A small patch of protein surface that mixes exposed rings, polar groups and charges poses a chemical problem: a binder has to cover the nonpolar parts without stranding the polar ones away from water. Here the patch belongs to an Ada DNA repair metal-binding domain-containing protein from Thermodesulfobacteriota, and the binder is a 73-residue helical minibinder. All structures and binding effects below are computed, and none has been tested by experiment.

Target sequence (possibly one domain of the protein): MQPRRNYPTRYLGDANPNRKRHVHDLANEKPSCAIHAIEWAHNAVTFGTKEEAYAAGYTPCVFCMPYERGAD

Starting binder: LNLSERRLNRATTILSAKKNGAPVSPAVQRRAVRQVAREMLRMGFSEEEVKAMGGYYDRSTRRLLDRIVEEVA

The two are predicted to dock like this:
Amino acid sequence: MQPRRNYPTRYLGDANPNRKRHVHDLANEKPSCAIHAIEWAHNAVTFGTKEEAYAAGYTPCVFCMPYERGAD
Amino acid sequence: LNLSERRLNRATTILSAKKNGAPVSPAVQRRAVRQVAREMLRMGFSEEEVKAMGGYYDRSTRRLLDRIVEEVA
């Protein structure tokens, strides 16, 4: 069973300055998103919409948001 | 998705299927693990963080991930 997340919003950003600032779609979370590592480092930032995350400079994660990374 | 992104999505699908009991050859499994590990390292996760992700998969995938992270790092 995959871990349950208890965030009020669908989208979660990784604010770690040493990592790429990806936004993750928690409704489509994959293990490779490593959400636990983001939480452990206290880097989780929540967004109500993907557009808010993009405006804040986050880019879509290839694992959980492939539909946002371009045509195909 | 570009070609690289399609390969990453397929890789995650393969590893999930293996965890659920689908037959996956060692060569296919190794390629999938390598693809995921490389992308996570490119994203800025540490080797230890990449290895910890393996806890969501079966033991053979997790053990293979441990070995491959050292190879691609």

Each step introduces mutations into the template, the best binder so far, and is compared with it.

## Step 1: Leu8 and Glu49

Leu8→Thr/Glu49→Ala changes two binder helices. Leu8, in helix 1, rests on target Val62 and Phe63, while Glu49, in helix 3, forms a salt bridge with target Arg19 and touches Ala37.

The variant underperforms in silico and has no reliable binding pose. A smaller nonpolar surface, the missing charge pair, or both could be responsible.

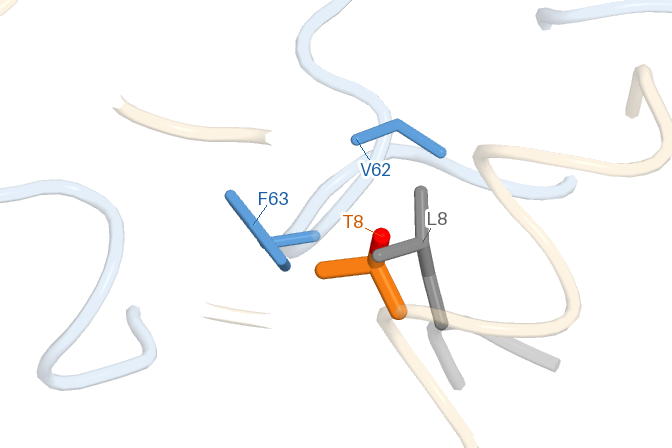
Leu8→Thr overlaid on the template pose near Val62 and Phe63, with the old side chain gray, the new one orange and target residues blue. Dashes in these pictures mark polar contacts in a single prediction; the description keeps to bonds found in a majority of the models.

## Step 2: Leu8 and Glu39

Leu8→His/Glu39→Asp alters two residues that lie against target Phe63, Glu39 doing so from helix 2.

Predicted affinity is lower, and the binder's placement is uncertain. Histidine is more polar than leucine and aspartate is shorter than glutamate, so both may cover the ring less well.

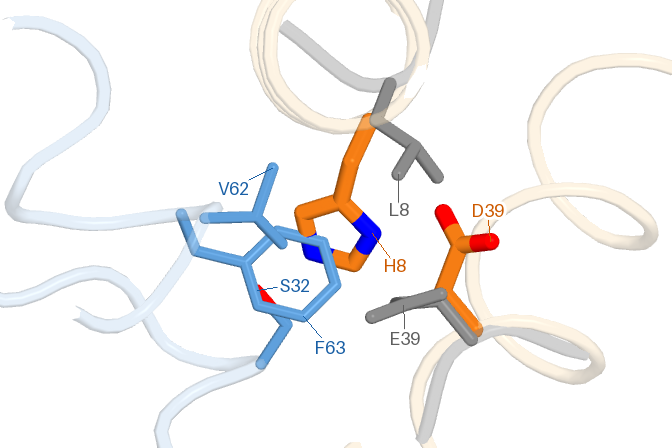
Leu8→His/Glu39→Asp overlaid on the template pose near target Ser32, Val62 and Phe63.

## Step 3: Glu39, Phe45 and Tyr56

Glu39→Thr/Phe45→His/Tyr56→Phe involves three separate contacts. Glu39 meets target Phe63, and Tyr56 in helix 3 meets target Pro31. Phe45, in the loop before helix 3, sits against target Arg19, Ala34 and Ala37.

The set is predicted to be harmful, and no dependable complex emerges. A polar ring may suit the two alanines poorly, though the other mutations could also contribute.

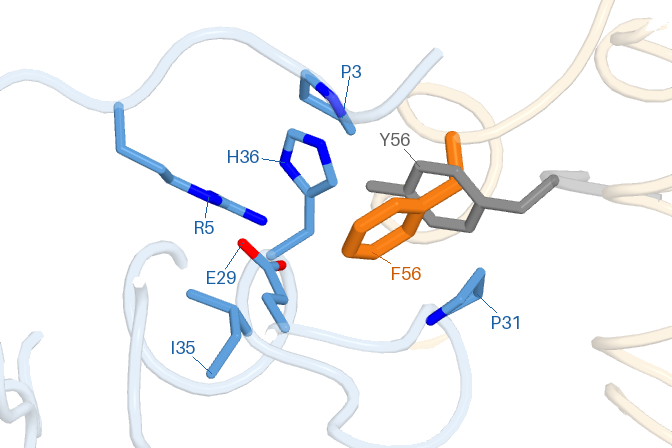
Tyr56→Phe with target Pro31, Ile35 and His36.

## Step 4: Arg6, Arg42 and Phe45

In Arg6→Ser/Arg42→His/Phe45→Leu, Arg6 of helix 1 starts out paired with target Asp72, Arg42 of helix 2 lies near the like charge of target Lys20, and Phe45 occupies its patch beside target Arg19.

This combination underperforms in silico, leaving the pose unresolved. Any relief of charge repulsion may be outweighed by losing a salt bridge and an aromatic ring.

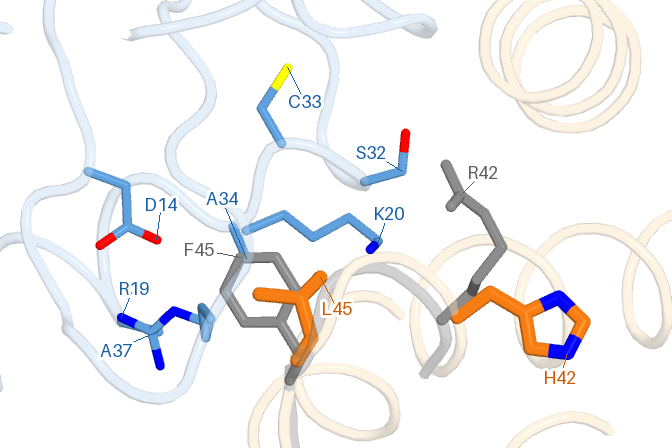
Phe45→Leu/Arg42→His overlaid on the template pose near target Arg19, Lys20, Ala34 and Ala37.

## Step 5: Leu8, Glu39 and Met53

Leu8→Tyr/Glu39→Phe/Met53→Gln replaces two residues on target Phe63, along with Met53 of helix 3, which lies on target Pro31 and Ser32.

Predicted affinity is much higher, and this variant becomes the template. The binder shifts, bringing Leu1 onto target Val62 and Phe63, and Glu5 onto Phe63. Tyr8 packs against target Ser32 and Phe63 and hydrogen-bonds to the Ser32 backbone. Gln53 touches target Ala34 and bonds to the backbone of Pro31 and Ala37, whereas Phe39 has no stable contact. Satisfying exposed backbone groups plausibly explains the gain, although no mutation is isolated.

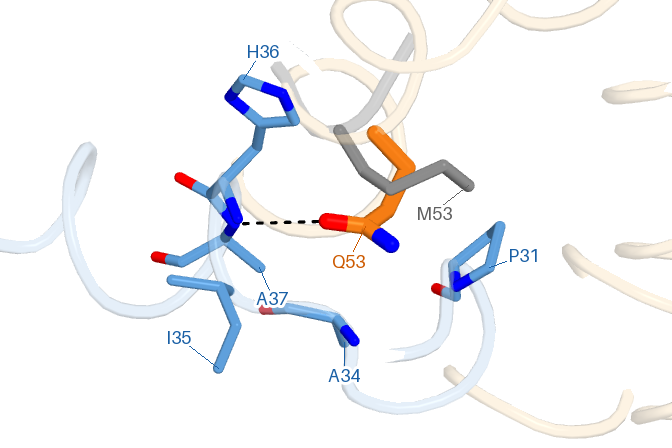
Met53→Gln near target Pro31, Ala34 and Ala37, with the old binder overlaid on the new pose.

## Step 6: Glu5 and Ser16

Glu5→Gln/Ser16→Glu falls within helix 1, where Glu5 leans on target Phe63 and Ser16 only grazes target Pro31.

The pair outperforms the template in silico and is carried forward. Gln5 keeps the Phe63 contact, while Glu16 and binder Tyr57 now pack against Pro31. A neutral amide may sit more easily beside the aromatic ring, and the longer side chain at 16 may cover the proline better.

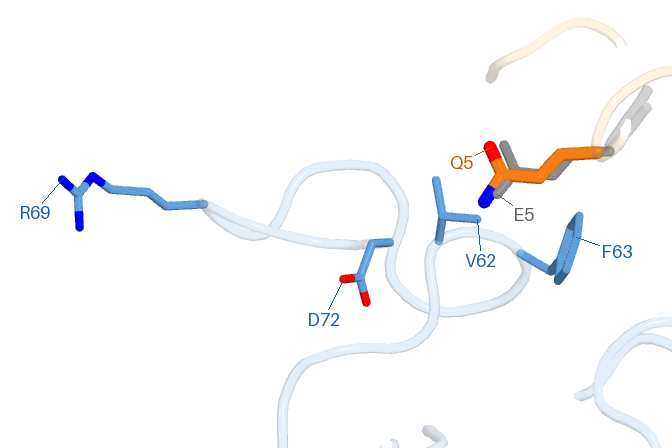
Glu5→Gln with target Val62, Phe63, Arg69 and Asp72.

## Step 7: Phe45 and Glu49

Phe45→Asp/Glu49→Leu changes both partners of target Arg19. Phe45 also covers target Ala34 and Ala37, and Glu49 now lies along target Ala37, Trp40 and Ala41.

Predicted affinity is far lower, with no trustworthy pose. Moving the negative charge to position 45 apparently cannot replace the original arrangement of ring and salt bridge.

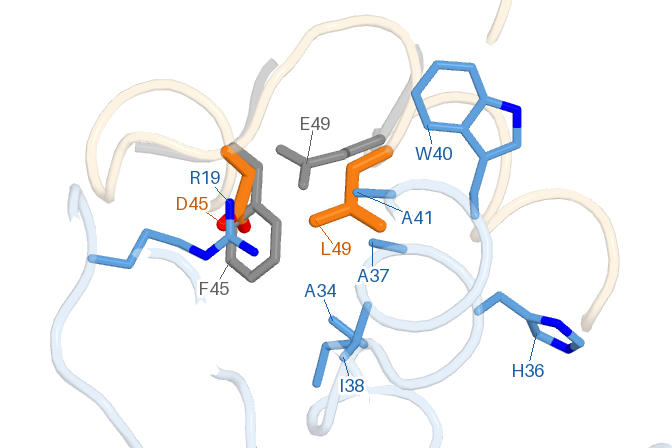
Glu49→Leu/Phe45→Asp overlaid on the template pose near target Arg19, Ala37 and Trp40.

## Step 8: Thr12, Phe45 and Ala52

Thr12→Asn/Phe45→Asp/Ala52→Asn makes three positions more polar. Thr12 in helix 1 contacts target Pro31 and Ser32, Phe45 the patch beside target Arg19, and Ala52 in helix 3 target His36 and Trp40.

The mutations are predicted to be very harmful, and the binder finds no convincing position. Glu49 is intact this time, so its acid is not enough to rescue these changes. Burying polar groups against nonpolar surface is a likely cost.

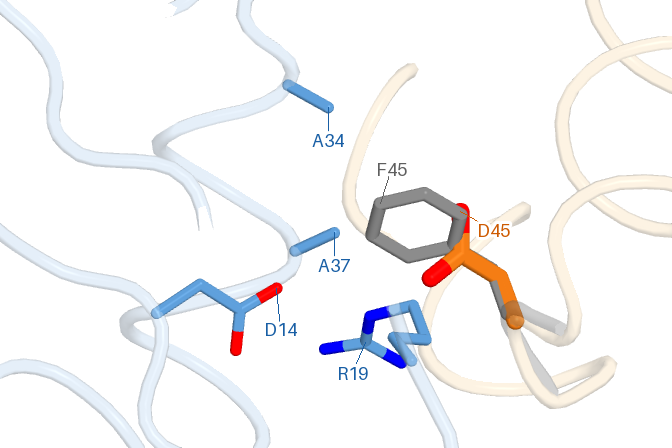
Phe45→Asp overlaid on the template pose near target Arg19, Ala34 and Ala37.

## Step 9: Leu1, Gly44 and Glu48

With Leu1→Val/Gly44→Leu/Glu48→Lys, the affected residues are the terminal Leu1 on target Val62 and Phe63, loop residue Gly44 just brushing target Arg19, and Glu48 of helix 3 on target Trp40.

The variant underperforms badly in silico and cannot be placed with confidence. Glycine allows backbone angles that other residues resist, so replacing it may distort the loop carrying Phe45. The shorter Val1 and the charge reversal are also possible causes.

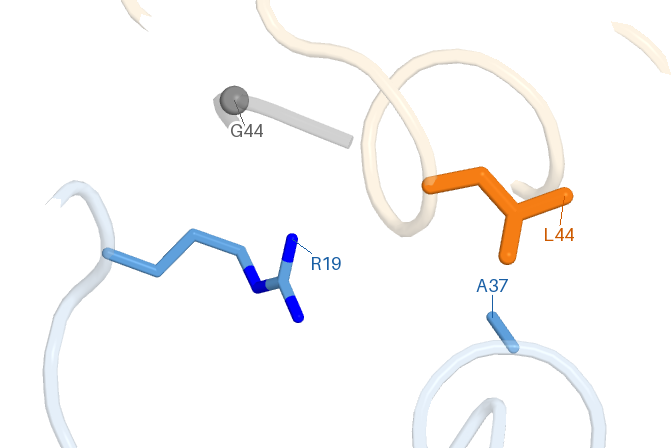
Gly44→Leu overlaid on the template pose near target Arg19 and Ala37.

## Step 10: Thr13, Val36 and Glu47

Thr13→Ala/Val36→Met/Glu47→Arg changes one residue in each helix, none in steady contact with the target.

The trio is predicted to be helpful and enters the template. Only Ala13 reaches the target, with a faint touch on Pro31. Elsewhere, Phe45 gains target Ile38, Gln53 trades its backbone bond to target Pro31 for one to His36, and Glu49 and Ala52 lose target Ala37 and His36, respectively. The new residues' own contacts do not explain the gain, which may be indirect.

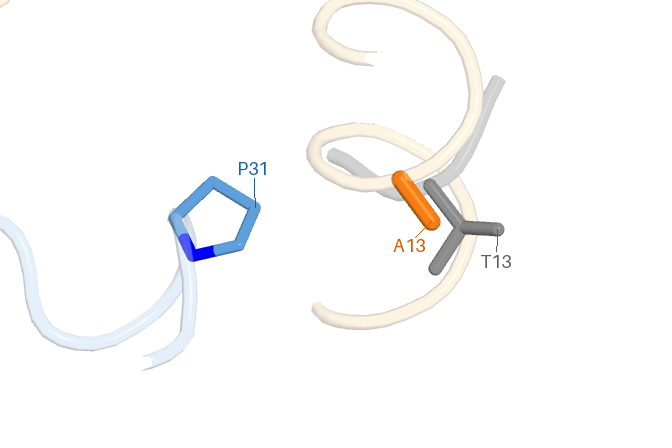
Thr13→Ala beside target Pro31.

## Step 11: Glu16, Tyr56 and Tyr57

Glu16→Thr/Tyr56→Ala/Tyr57→Asp shortens three side chains around target Pro31. Glu16 and Tyr56 press against it, while Tyr57, just past helix 3, now touches it only lightly.

Predicted affinity is much lower, and the pose moves. Thr16 skims target Arg19 and Lys20, Ala56 lands on target Phe63, and Asp57 has no lasting contact. Gln53 also loses its bond to target His36. Covering Pro31 probably helps hold the binder in register.

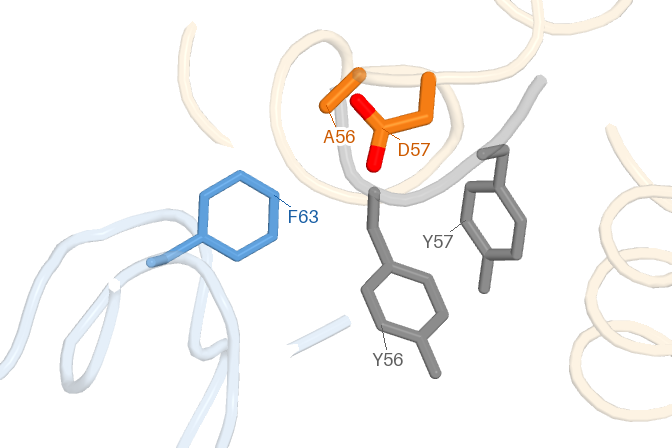
Tyr56→Ala/Tyr57→Asp with target Phe63, the old binder overlaid on the new pose.

## Step 12: Tyr8, Thr12 and Glu48

Tyr8→Leu/Thr12→Gln/Glu48→Phe restores the original residue at 8. Tyr8 and Thr12 both hydrogen-bond to the backbone of target Ser32, and Glu48 rests on target Trp40.

This variant falls far short of the template in silico. All three new residues retain their predecessors' packing, but both backbone bonds vanish, as do a few contacts elsewhere. This suggests that packing alone is insufficient around Ser32.

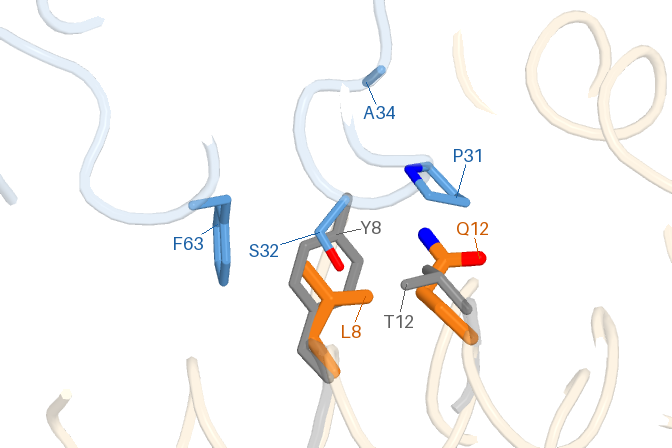
Tyr8→Leu/Thr12→Gln with target Pro31, Ser32 and Phe63.

## Step 13: Tyr8, Glu48 and Ala52

Tyr8→Ser/Glu48→Tyr/Ala52→Tyr removes the ring that spans target Ser32 and Phe63 and puts rings at two positions touching target Trp40.

Predicted affinity is lower. Ser8 still hydrogen-bonds to Ser32, but it and Leu1 no longer reach Phe63. Both new tyrosines meet Trp40, and Tyr52 adds target His36, without producing a net gain. Together with step 12, this hints that position 8 needs both bulk and a hydrogen-bonding group.

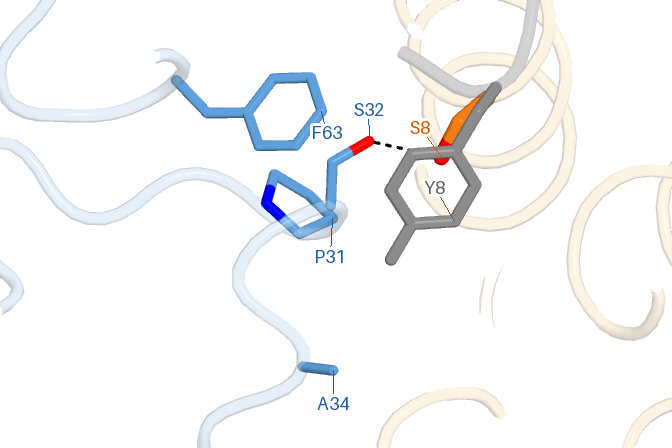
Tyr8→Ser with target Pro31, Ser32 and Phe63.

## Step 14: Asn9 and Glu48

Asn9→Thr/Glu48→Asp trims two side chains. Asn9 in helix 1 hydrogen-bonds to target Ser32 and touches Phe63, and Glu48 lies on target Trp40.

The pair is predicted to be harmless but offers no clear gain, so the template stays. Thr9 has only marginal contact with its partners, Asp48 keeps Trp40, and Tyr56 picks up target His36. The Asn9 bond seems dispensable, perhaps because Tyr8 and Thr12 remain.

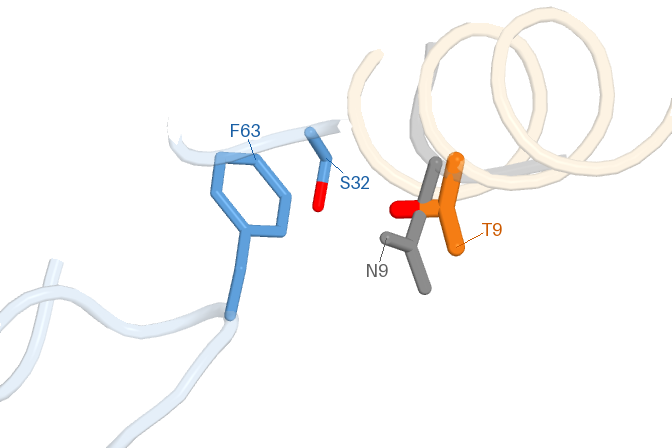
Asn9→Thr with target Ser32 and Phe63.

## Step 15: Gly44, Phe45 and Tyr56

Gly44→Ser/Phe45→Gln/Tyr56→Met alters the glycine at the edge of target Arg19, the ring on target Arg19, Ala34, Ala37 and Ile38, and the ring on target Pro31.

The combination is predicted to be strongly harmful, and no credible pose results. Flexible chains may be poor substitutes for flat rings here, and the loop could also be strained.

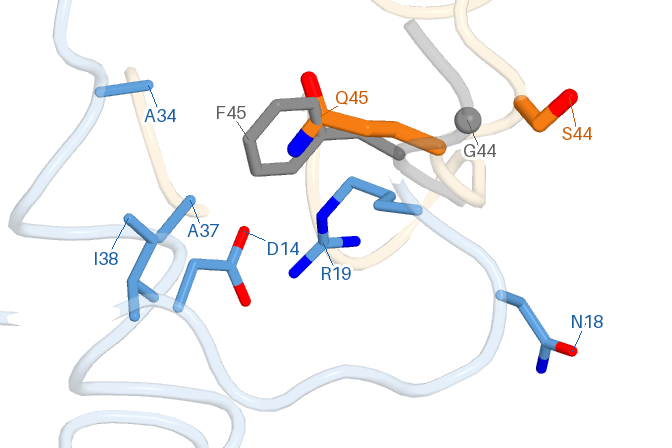
Phe45→Gln/Gly44→Ser overlaid on the template pose near target Arg19, Ala34, Ala37 and Ile38.

## Step 16: Phe39, Gly44 and Glu49

Phe39→Tyr/Gly44→Ala/Glu49→Leu combines two peripheral positions, Phe39 grazing target Phe63 and Gly44 grazing target Arg19, with the acid that pairs with Arg19 beside target Trp40 and Ala41.

Predicted affinity is far lower, and the binding mode is undefined. Leucine cannot form the salt bridge, a plausible cause, though the loss of glycine clouds the interpretation.

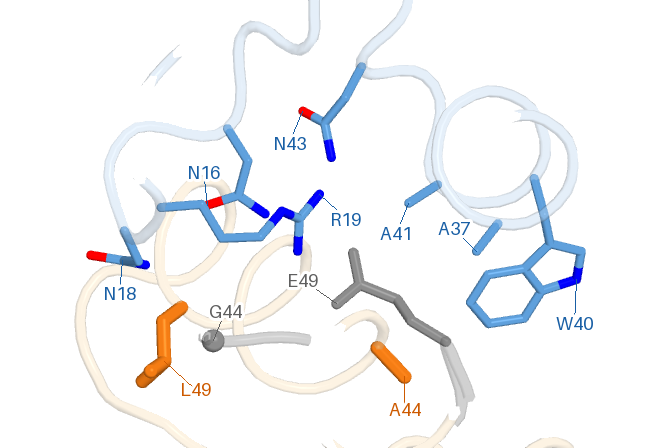
Glu49→Leu/Gly44→Ala overlaid on the template pose near target Arg19, Trp40 and Ala41.

## Step 17: Leu1, Thr12 and Gly44

Leu1→Tyr/Thr12→Ser/Gly44→Trp changes Leu1 on target Val62 and Phe63, Thr12 on target Pro31 and Ser32, and the loop glycine near target Arg19.

The variant underperforms by a wide margin in silico, without a well-defined pose. Serine keeps a hydroxyl but loses threonine's methyl group, and tryptophan may not fit the loop. Every Gly44 replacement has come with a large predicted loss, though always alongside other mutations.

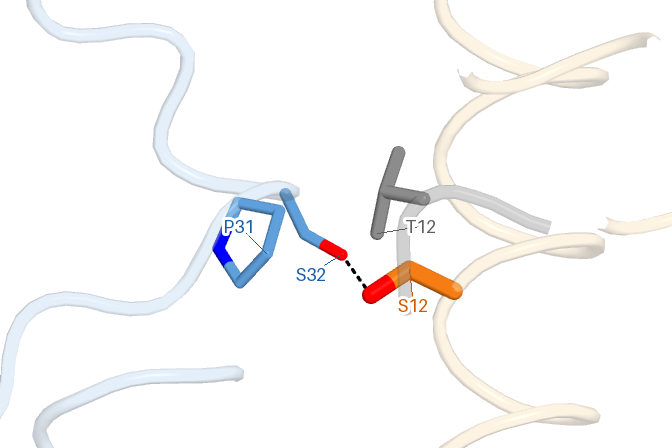
Thr12→Ser with target Pro31 and Ser32.

## What this target wants

The best design is the template from step 10, carrying Glu5→Gln/Leu8→Tyr/Thr13→Ala/Ser16→Glu/Val36→Met/Glu39→Phe/Glu47→Arg/Met53→Gln. Its interface is modeled with confidence, and its predicted affinity is much higher than that of the starting binder.

Final binder: LNLSQRRYNRATAILEAKKNGAPVSPAVQRRAVRQMARFMLRMGFSREEVKAQGGYYDRSTRRLLDRIVEEVA

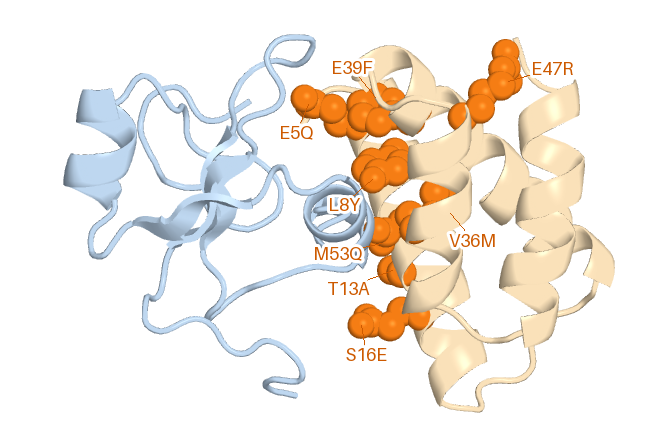
The final complex, with the target pale blue, the binder pale orange and side chains that differ from the start as orange spheres.

The predictions favor side chains that combine packing with hydrogen bonds to the target's backbone: Tyr8 and Thr12 at target Ser32, and Gln53 at target His36 and Ala37. Around these, binder Leu1, Gln5 and Tyr8 cover target Phe63, while Glu16 and Tyr56 supply the length and bulk to reach target Pro31. Near target Arg19, the favored arrangement is a nonpolar aromatic ring at 45, an acid at 49 and glycine at 44.

Thr9 and Asp48 appear tolerated together, and extra rings facing target Trp40 show no predicted benefit in the combinations tried. The models argue against replacing Phe45 or Gly44, removing the charge at 49, shrinking the side chains around target Pro31, or giving up the backbone bonds to target Ser32. Because every step combines mutations, each single-position preference remains an inference.